# Fitting a nanobody to a HicB antitoxin

The surface covered by our nanobody had two characters: an acidic loop and, beside it, strands and a neighbouring loop bearing hydrophobic side chains. It belonged to a bacterial antitoxin of the HicB family. All structures and binding effects here came from a model's assessment of the interface, not from experiments.

Our target was: MTDIFEKYTYRVTWSEEDEAFVGLCSEFPSLSWLAETSEQTLKGIHYVVKDCVEAMLKNGEEIPIPIIYPITCLIFSARK

Our starting nanobody was: EVQLVESGGGLVKPGGSLRLSCAASGFAVGDHTMAWFRQAPGKEREFVSKITIRGTTYYADSVKGRFTISRDNAKNSLYLQMNSLRAEDTAVYYCARRHITYDDVSWIWGQGTLVTVSS

Structure prediction before any mutation:
């Protein structure tokens, strides 16, 4: 069974100014997680969002609905 | 709650030294890029120095060789050692932390501490 927080949109990007990877989540825009590798960063932001969702559900709070971003596969859109 | 409280400012003669401190709470200083900025009367706030998560330090050209940024993770504090002070170093000095959200990159500021360099 896939938990709802696994369906959220995550982003991991390099920040030159911080010399670190920055993990973000569209549905929780105030949350971030910084780490030295992209793998550590993705795991960190997932964990923070998971904890936040679990705390909200325990308190009876509504959690965000996953944002669906359309993705166009350029191979199908490109020439044969 | 995230708080930054600067201290160590004061009056000093040209050529003198001061050490500024910034006590942080609500976060670990080692987990964020930390910086010092300053604002002289009638001027915009300007970058002085930063220390990244990896511990790399950067300095504005005007202070390079005279100022040293450091942090102490055990005391959760940021420091600025200022040597060979000049009249143009007179300003309010601010401790700052990088603040990154999905839509915005900004700094969280302390209240500032006044440094006056005067004969």
């Amino acid at each position: 069974m896939t938990d709802i927080f696994e369906k959220y949109t995550y982003r991991v990007t390099w920040s030159e100014e911080d010399e670190a990877f920055v993990g973000l989540c569209s549905e929780f825009p105030s949350l971030s997680w910084l780490a030295e590798t992209s793998e550590q960063t993705l795991k960190g932001i997932h964990y923070v969002v998971k904890d936040c969702v679990e705390a909200m559900l325990k308190n009876g709070e509504e959690i965000p609905i996953p944002i669906i971003y359309p993705i166009t596969c350029l191979i199908f859109s490109a020439r044969k | 709650e995230v708080q930054l409280v600067e201290s160590g400012g004061g009056l000093v003669k040209p050529g003198g030294s001061l050490r500024l401190s910034c006590a942080a709470s609500g976060f670990a200083v080692g987990d964020h890029t930390m910086a010092w900025f300053r604002q002289a009367p009638g001027k915009e706030r300007e970058f002085v120095s930063k220390i990244t998560i990896r511990g790399t330090t950067y300095y504005a050209d005007s202070v390079k060789g005279r100022f040293t940024i450091s942090r102490d993770n055990a005391k959760n504090s940021l420091y600025l050692q200022m040597n060979s002070l000049r009249a143009e170093d007179t300003a309010v000095y601010y401790c700052a932390r990088r603040h990154i959200t999905y839509d915005d990159v900004s700094w969280i500021w302390g209240q500032g501490t006044l440094v006056t360099v005067s004969s």

Each candidate was built on the working design, the best so far, and compared with it. Mutations were always in the nanobody.

## 1. K50E, T52A, I53L

We began in CDR2, where Lys50 formed a salt bridge with the target's Glu17, Thr52 touched its Asp18 and Glu19, and Ile53 its Leu34. Predicted binding was far weaker, and no reliable pose emerged. Glutamate facing an acidic loop probably caused repulsion, though its effect was not isolated.

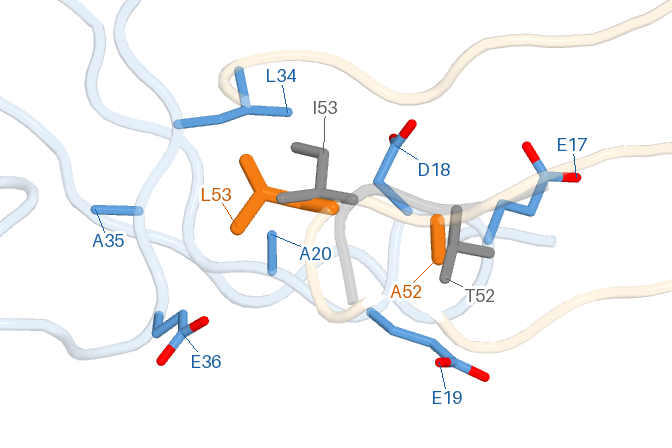
I53L and T52A near target Asp18, Glu19 and Leu34, with old side chains gray, new ones orange and target residues blue. In every panel, a dashed line is a polar contact in that particular model; the text counts only contacts that most of the models share.

## 2. I53T, R98Q, I100T

Both isoleucines lay against the target's Leu34, Ile100 also met its Val22, and Arg98 paired with its Asp18. This candidate ranked far lower and could not be placed confidently. The smaller, more polar threonines may have covered the hydrophobic strands poorly.

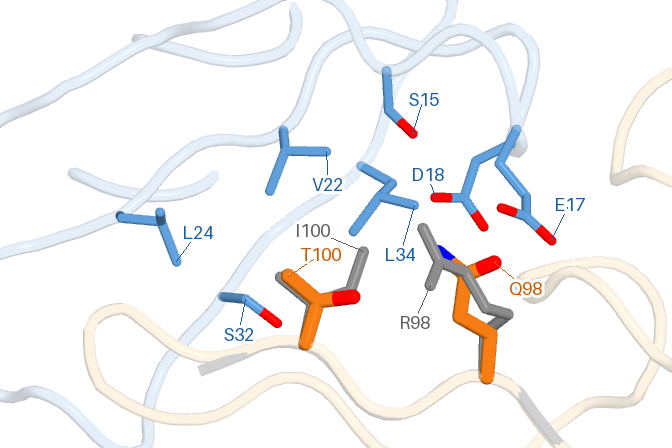
I100T and R98Q, overlaid on the earlier pose, near target Asp18, Val22 and Leu34.

## 3. R54F, T101V, Y102Q

Arg54 reached the target's Glu19 and Glu36, Thr101 its Ser30, and Tyr102 a patch around its Leu24 and Pro29. Predicted affinity fell. The pose was uncertain, but polar glutamine plausibly suited that patch less well.

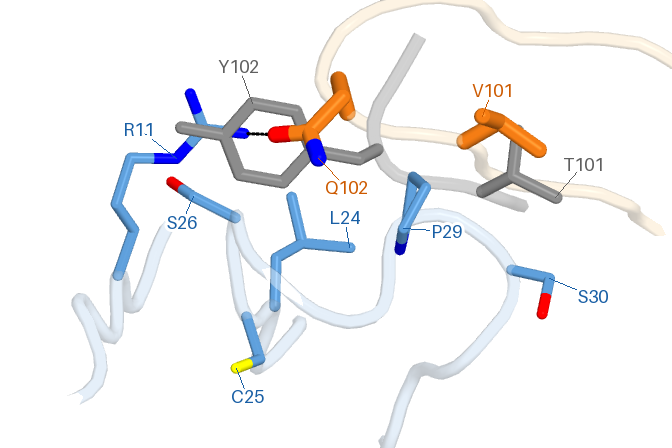
Y102Q and T101V beside target Leu24, Pro29 and Ser30.

## 4. T52D, I53M, Y102N

The outgoing residues touched, respectively, the target's Glu19, Leu34 and Pro29, among others. Replacing them was predicted to diminish binding sharply. With no trustworthy pose, we could only suspect charge repulsion at nanobody position 52 and lost hydrophobic contact at 102.

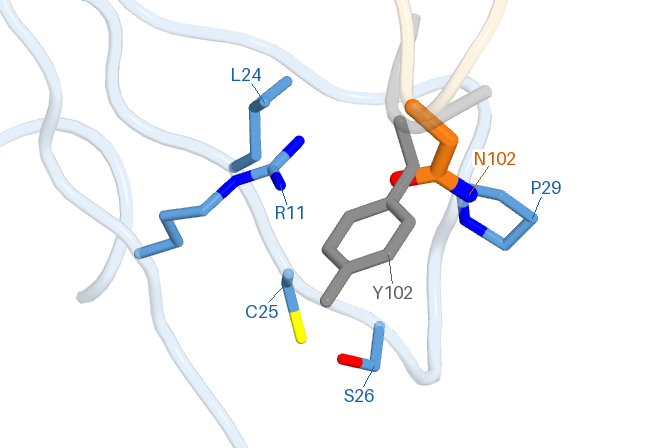
Y102N, overlaid on the earlier pose, near target Leu24 and Pro29.

## 5. R98E, T101M

Arg98 held its salt bridge to the target's Asp18, while Thr101 rested on target Ser30. The candidate was inferior by the score, and its placement was unresolved. Once again, an acid pointed toward acids was a likely cause.

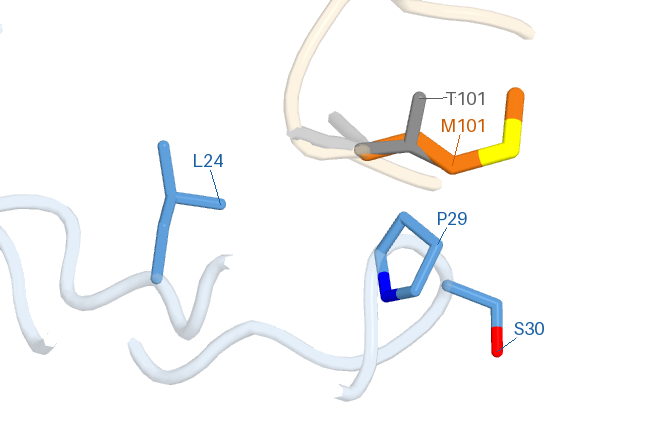
T101M near target Leu24, Pro29 and Ser30.

## 6. T52V, R98H

Thr52 hydrogen-bonded to the target's Glu19, and Arg98 contacted its Glu17 and Asp18. Predicted binding was far stronger, and this became the working design.

Val52 lay against target Asp18 and Glu19, while His98 fitted against Glu17 and Asp18, hydrogen-bonding to the latter. The nanobody's Thr33, Thr101 and Trp107 gained contacts, although Arg54 and Thr56 lost some. Compact side chains may have let the surfaces settle together, outweighing the lost salt bridge.

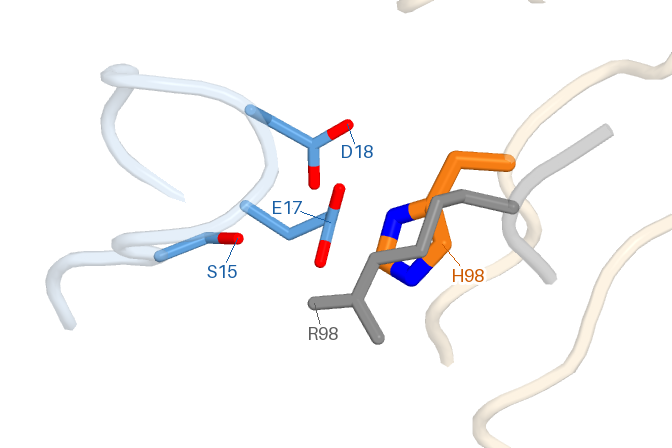
R98H beside target Ser15, Glu17 and Asp18.

## 7. T33S, K50A, W107L

Thr33 hydrogen-bonded to the target's Asp18, and Lys50 and Trp107 both engaged its Glu17. Predicted affinity fell steeply, leaving no dependable pose. Stripping that glutamate of both its charged and its aromatic partner was probably costly.

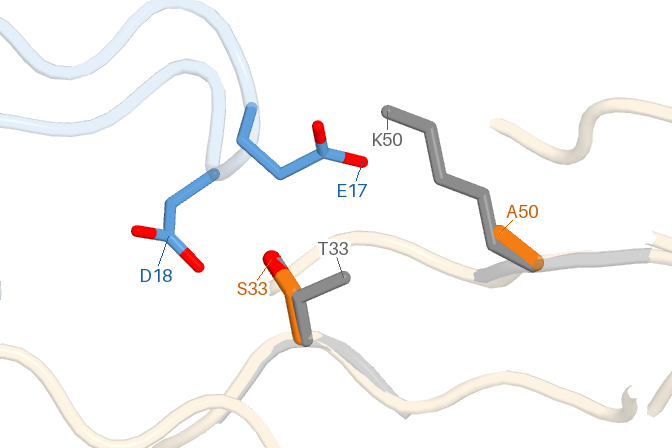
T33S and K50A, overlaid on the earlier pose, near target Glu17 and Asp18.

## 8. I53L, R54V, I100Y

Ile53 and Ile100 shared the target's Leu34, while Arg54 only grazed its Glu19 and Glu36. The result ranked far lower.

Leu53 and Val54 both found contacts. Tyr100 hydrogen-bonded to target Ser15 and Asp18, but gave up Leu34 and a backbone hydrogen bond to Ser32. The bulky ring may have displaced CDR3, since neighbouring Thr101 lost its contacts too.

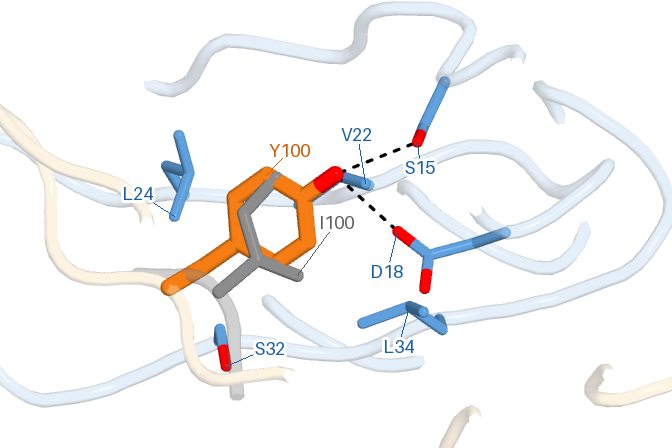
I100Y among target Ser15, Asp18, Val22 and Leu34.

## 9. T56S, H98R, D104S

Thr56 brushed the target's Glu19, His98 sat against its Glu17 and Asp18, and Asp104 had no steady partner. Predicted binding was weaker. Ser56 hydrogen-bonded to target Glu19 and Arg98 restored its salt bridge, yet the nanobody's Thr33, Thr101 and Trp107 lost their recent gains. Perhaps the longer arginine disturbed the fit.

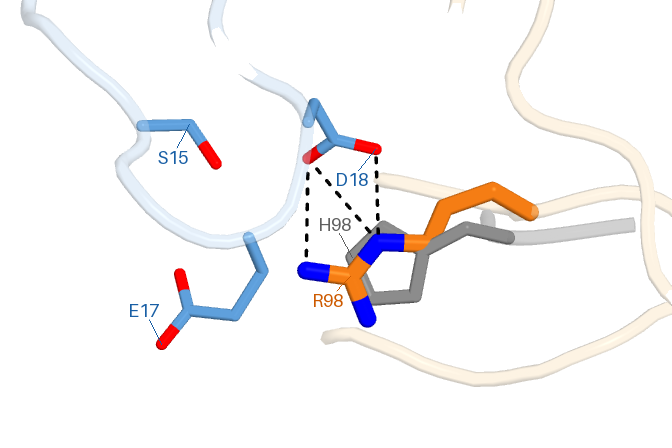
H98R near target Ser15, Glu17 and Asp18.

## 10. I53P, R54K, Y58F

Ile53 covered the target's Leu34, Arg54 made only glancing contact, and Tyr58 hydrogen-bonded to target Glu19. By the score, this candidate was far inferior. Lys54 gained a salt bridge to that glutamate, but Phe58 could not hydrogen-bond and Pro53 scarcely reached the target. Nanobody Ile100 also left Leu34, so uncovering this target residue probably mattered.

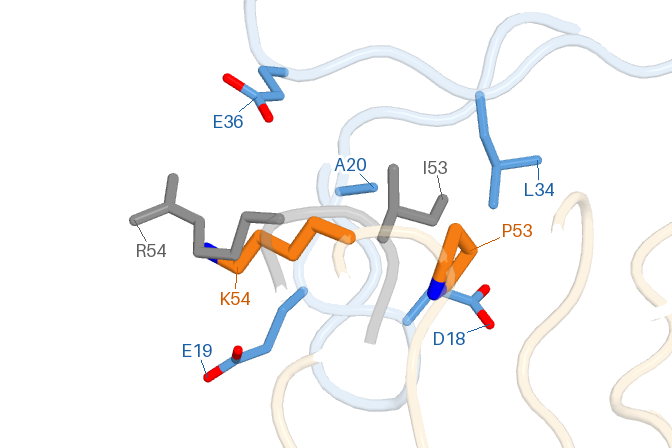
R54K and I53P near target Glu19 and Leu34.

## 11. V52Y, Y102R, D103L

Val52 nestled against the target's Asp18 and Glu19, while Tyr102 and Asp103 touched its Pro29. Predicted affinity dropped sharply, with no convincing pose. Tyrosine may have crowded the acidic loop, and arginine may have been repelled by the target's Arg11.

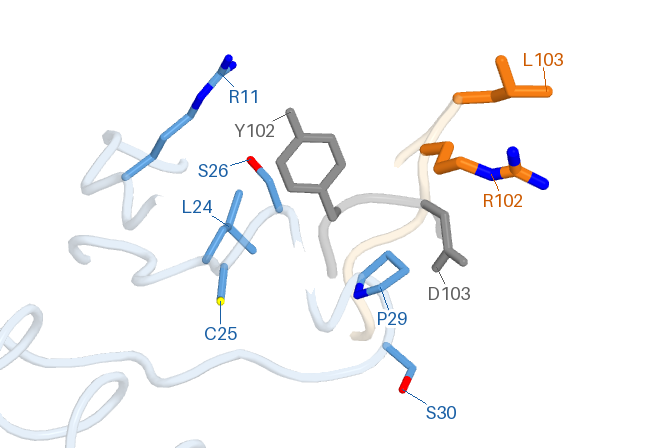
Y102R and D103L, overlaid on the earlier pose, near target Arg11 and Pro29.

## 12. H98R, H99Q

His98 hydrogen-bonded to the target's Asp18, whereas His99 had no lasting contact. The pair ranked lower. Gln99 remained unengaged, and Arg98 regained its salt bridge, with the same losses elsewhere as in candidate 9. That repetition suggested histidine's fit mattered more here than arginine's charge.

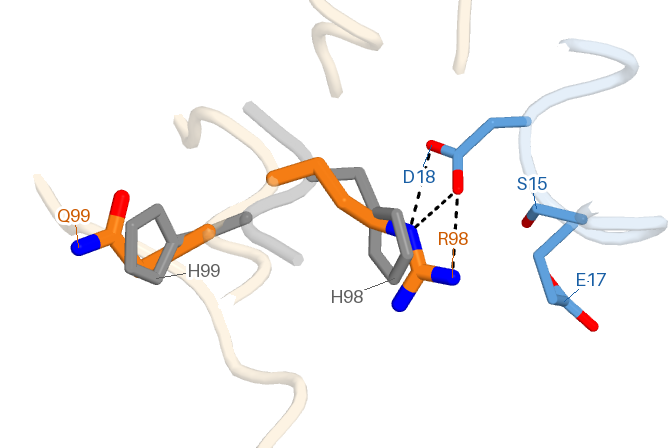
H98R and H99Q with target Glu17 and Asp18.

## 13. H32Y, Y58R, Y102L

His32 had no steady partner, Tyr58 met the target's Glu19, and Tyr102 spread over its Arg11, Leu24, Ser26 and Pro29. Together, these mutations were predicted to boost binding, and all were carried forward.

Arg58 formed a salt bridge with target Glu19. Leu102 lay against target Leu24 and Pro29, keeping the backbone hydrogen bond to the proline, while Tyr32 stayed unengaged. Better charge matching, a neater hydrophobic fit, or both could explain the gain.

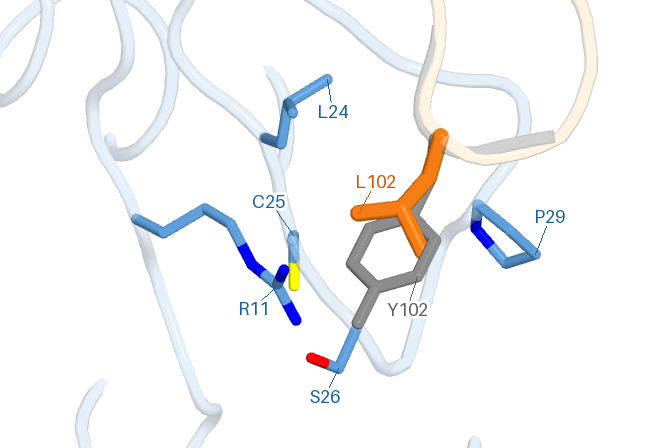
Y102L beside target Leu24 and Pro29.

## 14. T56S, R58Y, L102Y

Thr56 skimmed the target's Glu19, Arg58 paired with it, and Leu102 covered target Leu24 and Pro29. Predicted binding became far weaker. Ser56 still hardly made contact, Tyr58 replaced the salt bridge with a hydrogen bond, and Tyr102 bonded to target Ser26 but missed Leu24. This supported the arginine and leucine as a pair, without separating them.

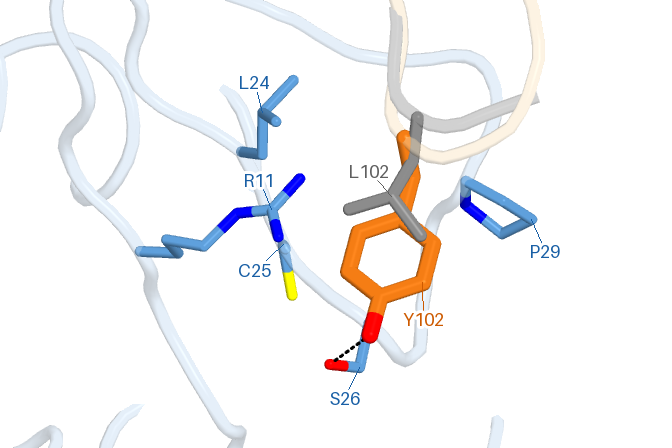
L102Y near target Leu24, Ser26 and Pro29.

## 15. V52Y, D103T, W107D

Val52 and Trp107 leaned on the target's acidic loop, and Asp103 held its Pro29. The candidate ranked far lower and lacked a credible pose. Excess bulk at nanobody position 52 and a new acid near target Glu17 were both plausible causes.

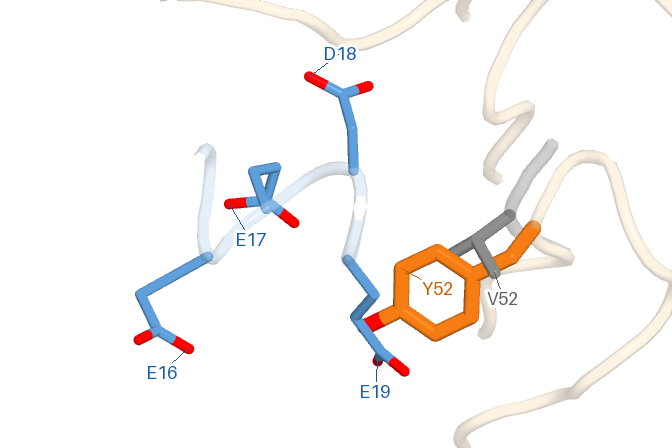
V52Y, overlaid on the earlier pose, near target Asp18 and Glu19.

## 16. T33S, R54S, H99N

Thr33 bonded to the target's Asp18, Arg54 rested on its Glu36, and His99 had no stable contact. Predicted affinity rose, giving us a new working design.

Both serines kept those contacts, and Asn99 stayed free. Nanobody Lys50 added a salt bridge to target Glu19, Asp31 reached target Trp33, and Ile53 reached target Ala20, although Ile100 left target Leu34. Smaller side chains may have allowed closer seating. In hindsight, T33S seemed unlikely to explain candidate 7 alone.

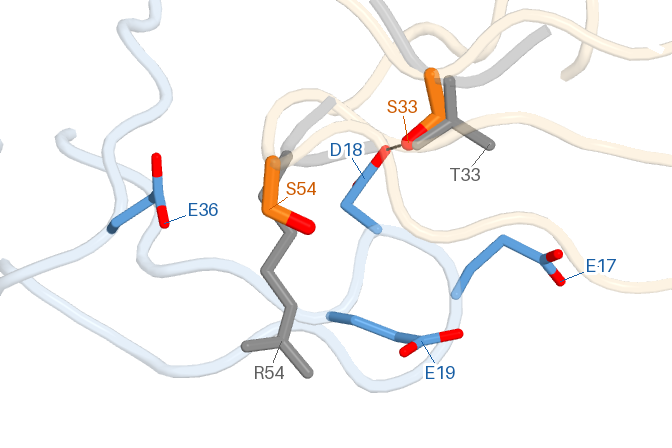
T33S and R54S near target Asp18 and Glu36.

## 17. K50Y, L102N

Lys50 now bridged the target's Glu17 and Glu19, and Leu102 covered its Leu24 and Pro29. These mutations were predicted to diminish binding greatly, and no clear pose remained. They probably removed both a charged anchor and a hydrophobic one.

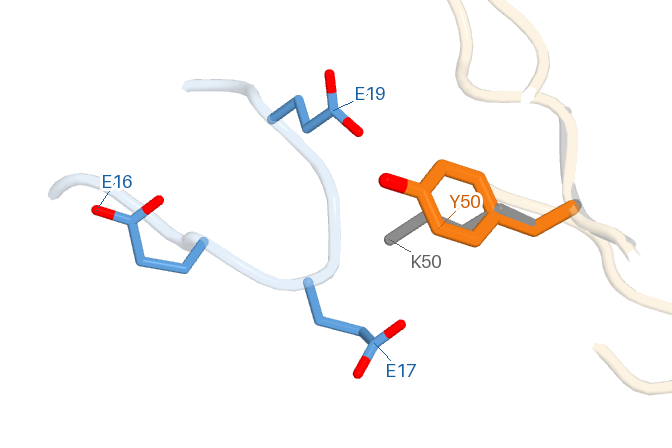
K50Y, overlaid on the earlier pose, near target Glu17 and Glu19.

## What this target wants

Candidate 16 was the best overall and ranked far higher than the start. It carried H32Y, T33S, T52V, R54S, Y58R, R98H, H99N and Y102L, and its interface was predicted with confidence.

Its sequence was: EVQLVESGGGLVKPGGSLRLSCAASGFAVGDYSMAWFRQAPGKEREFVSKIVISGTTRYADSVKGRFTISRDNAKNSLYLQMNSLRAEDTAVYYCARHNITLDDVSWIWGQGTLVTVSS

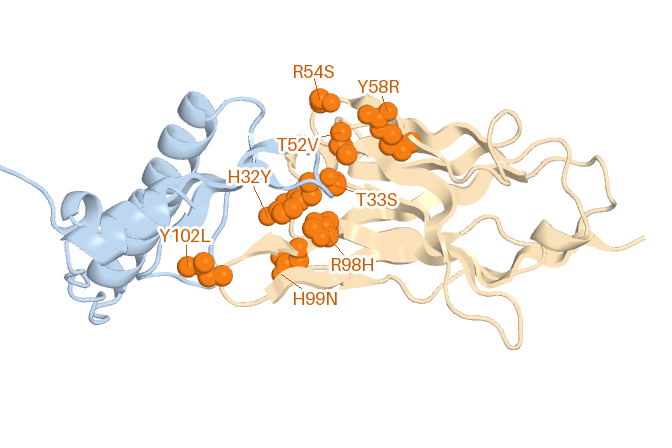
The final complex, with the target pale blue, the nanobody pale orange and mutated side chains as orange spheres.

Against the target's acidic Glu17, Asp18 and Glu19, the predictions favored positive charge at nanobody positions 50 and 58, compact hydrogen-bonding residues at 33 and 98, and packing from Val52 and Trp107. Over the hydrophobic surface, they favored aliphatic side chains: the nanobody's Ile53 on target Leu34, Ile100 on target Val22, and Leu102 on target Leu24 and Pro29. Hydrogen bonds from CDR3 to the target's Pro29 and Ser32 completed the fit, and a small serine sufficed at nanobody position 54.

The predictions disfavored candidates that replaced Lys50, aimed acids at the acidic loop, put bulky rings at 52 or 100, or placed strongly polar residues at 102. Because mutations always came in groups, each preference remained an inference. Above all, an added salt bridge did not raise predicted affinity when the surrounding packing was lost.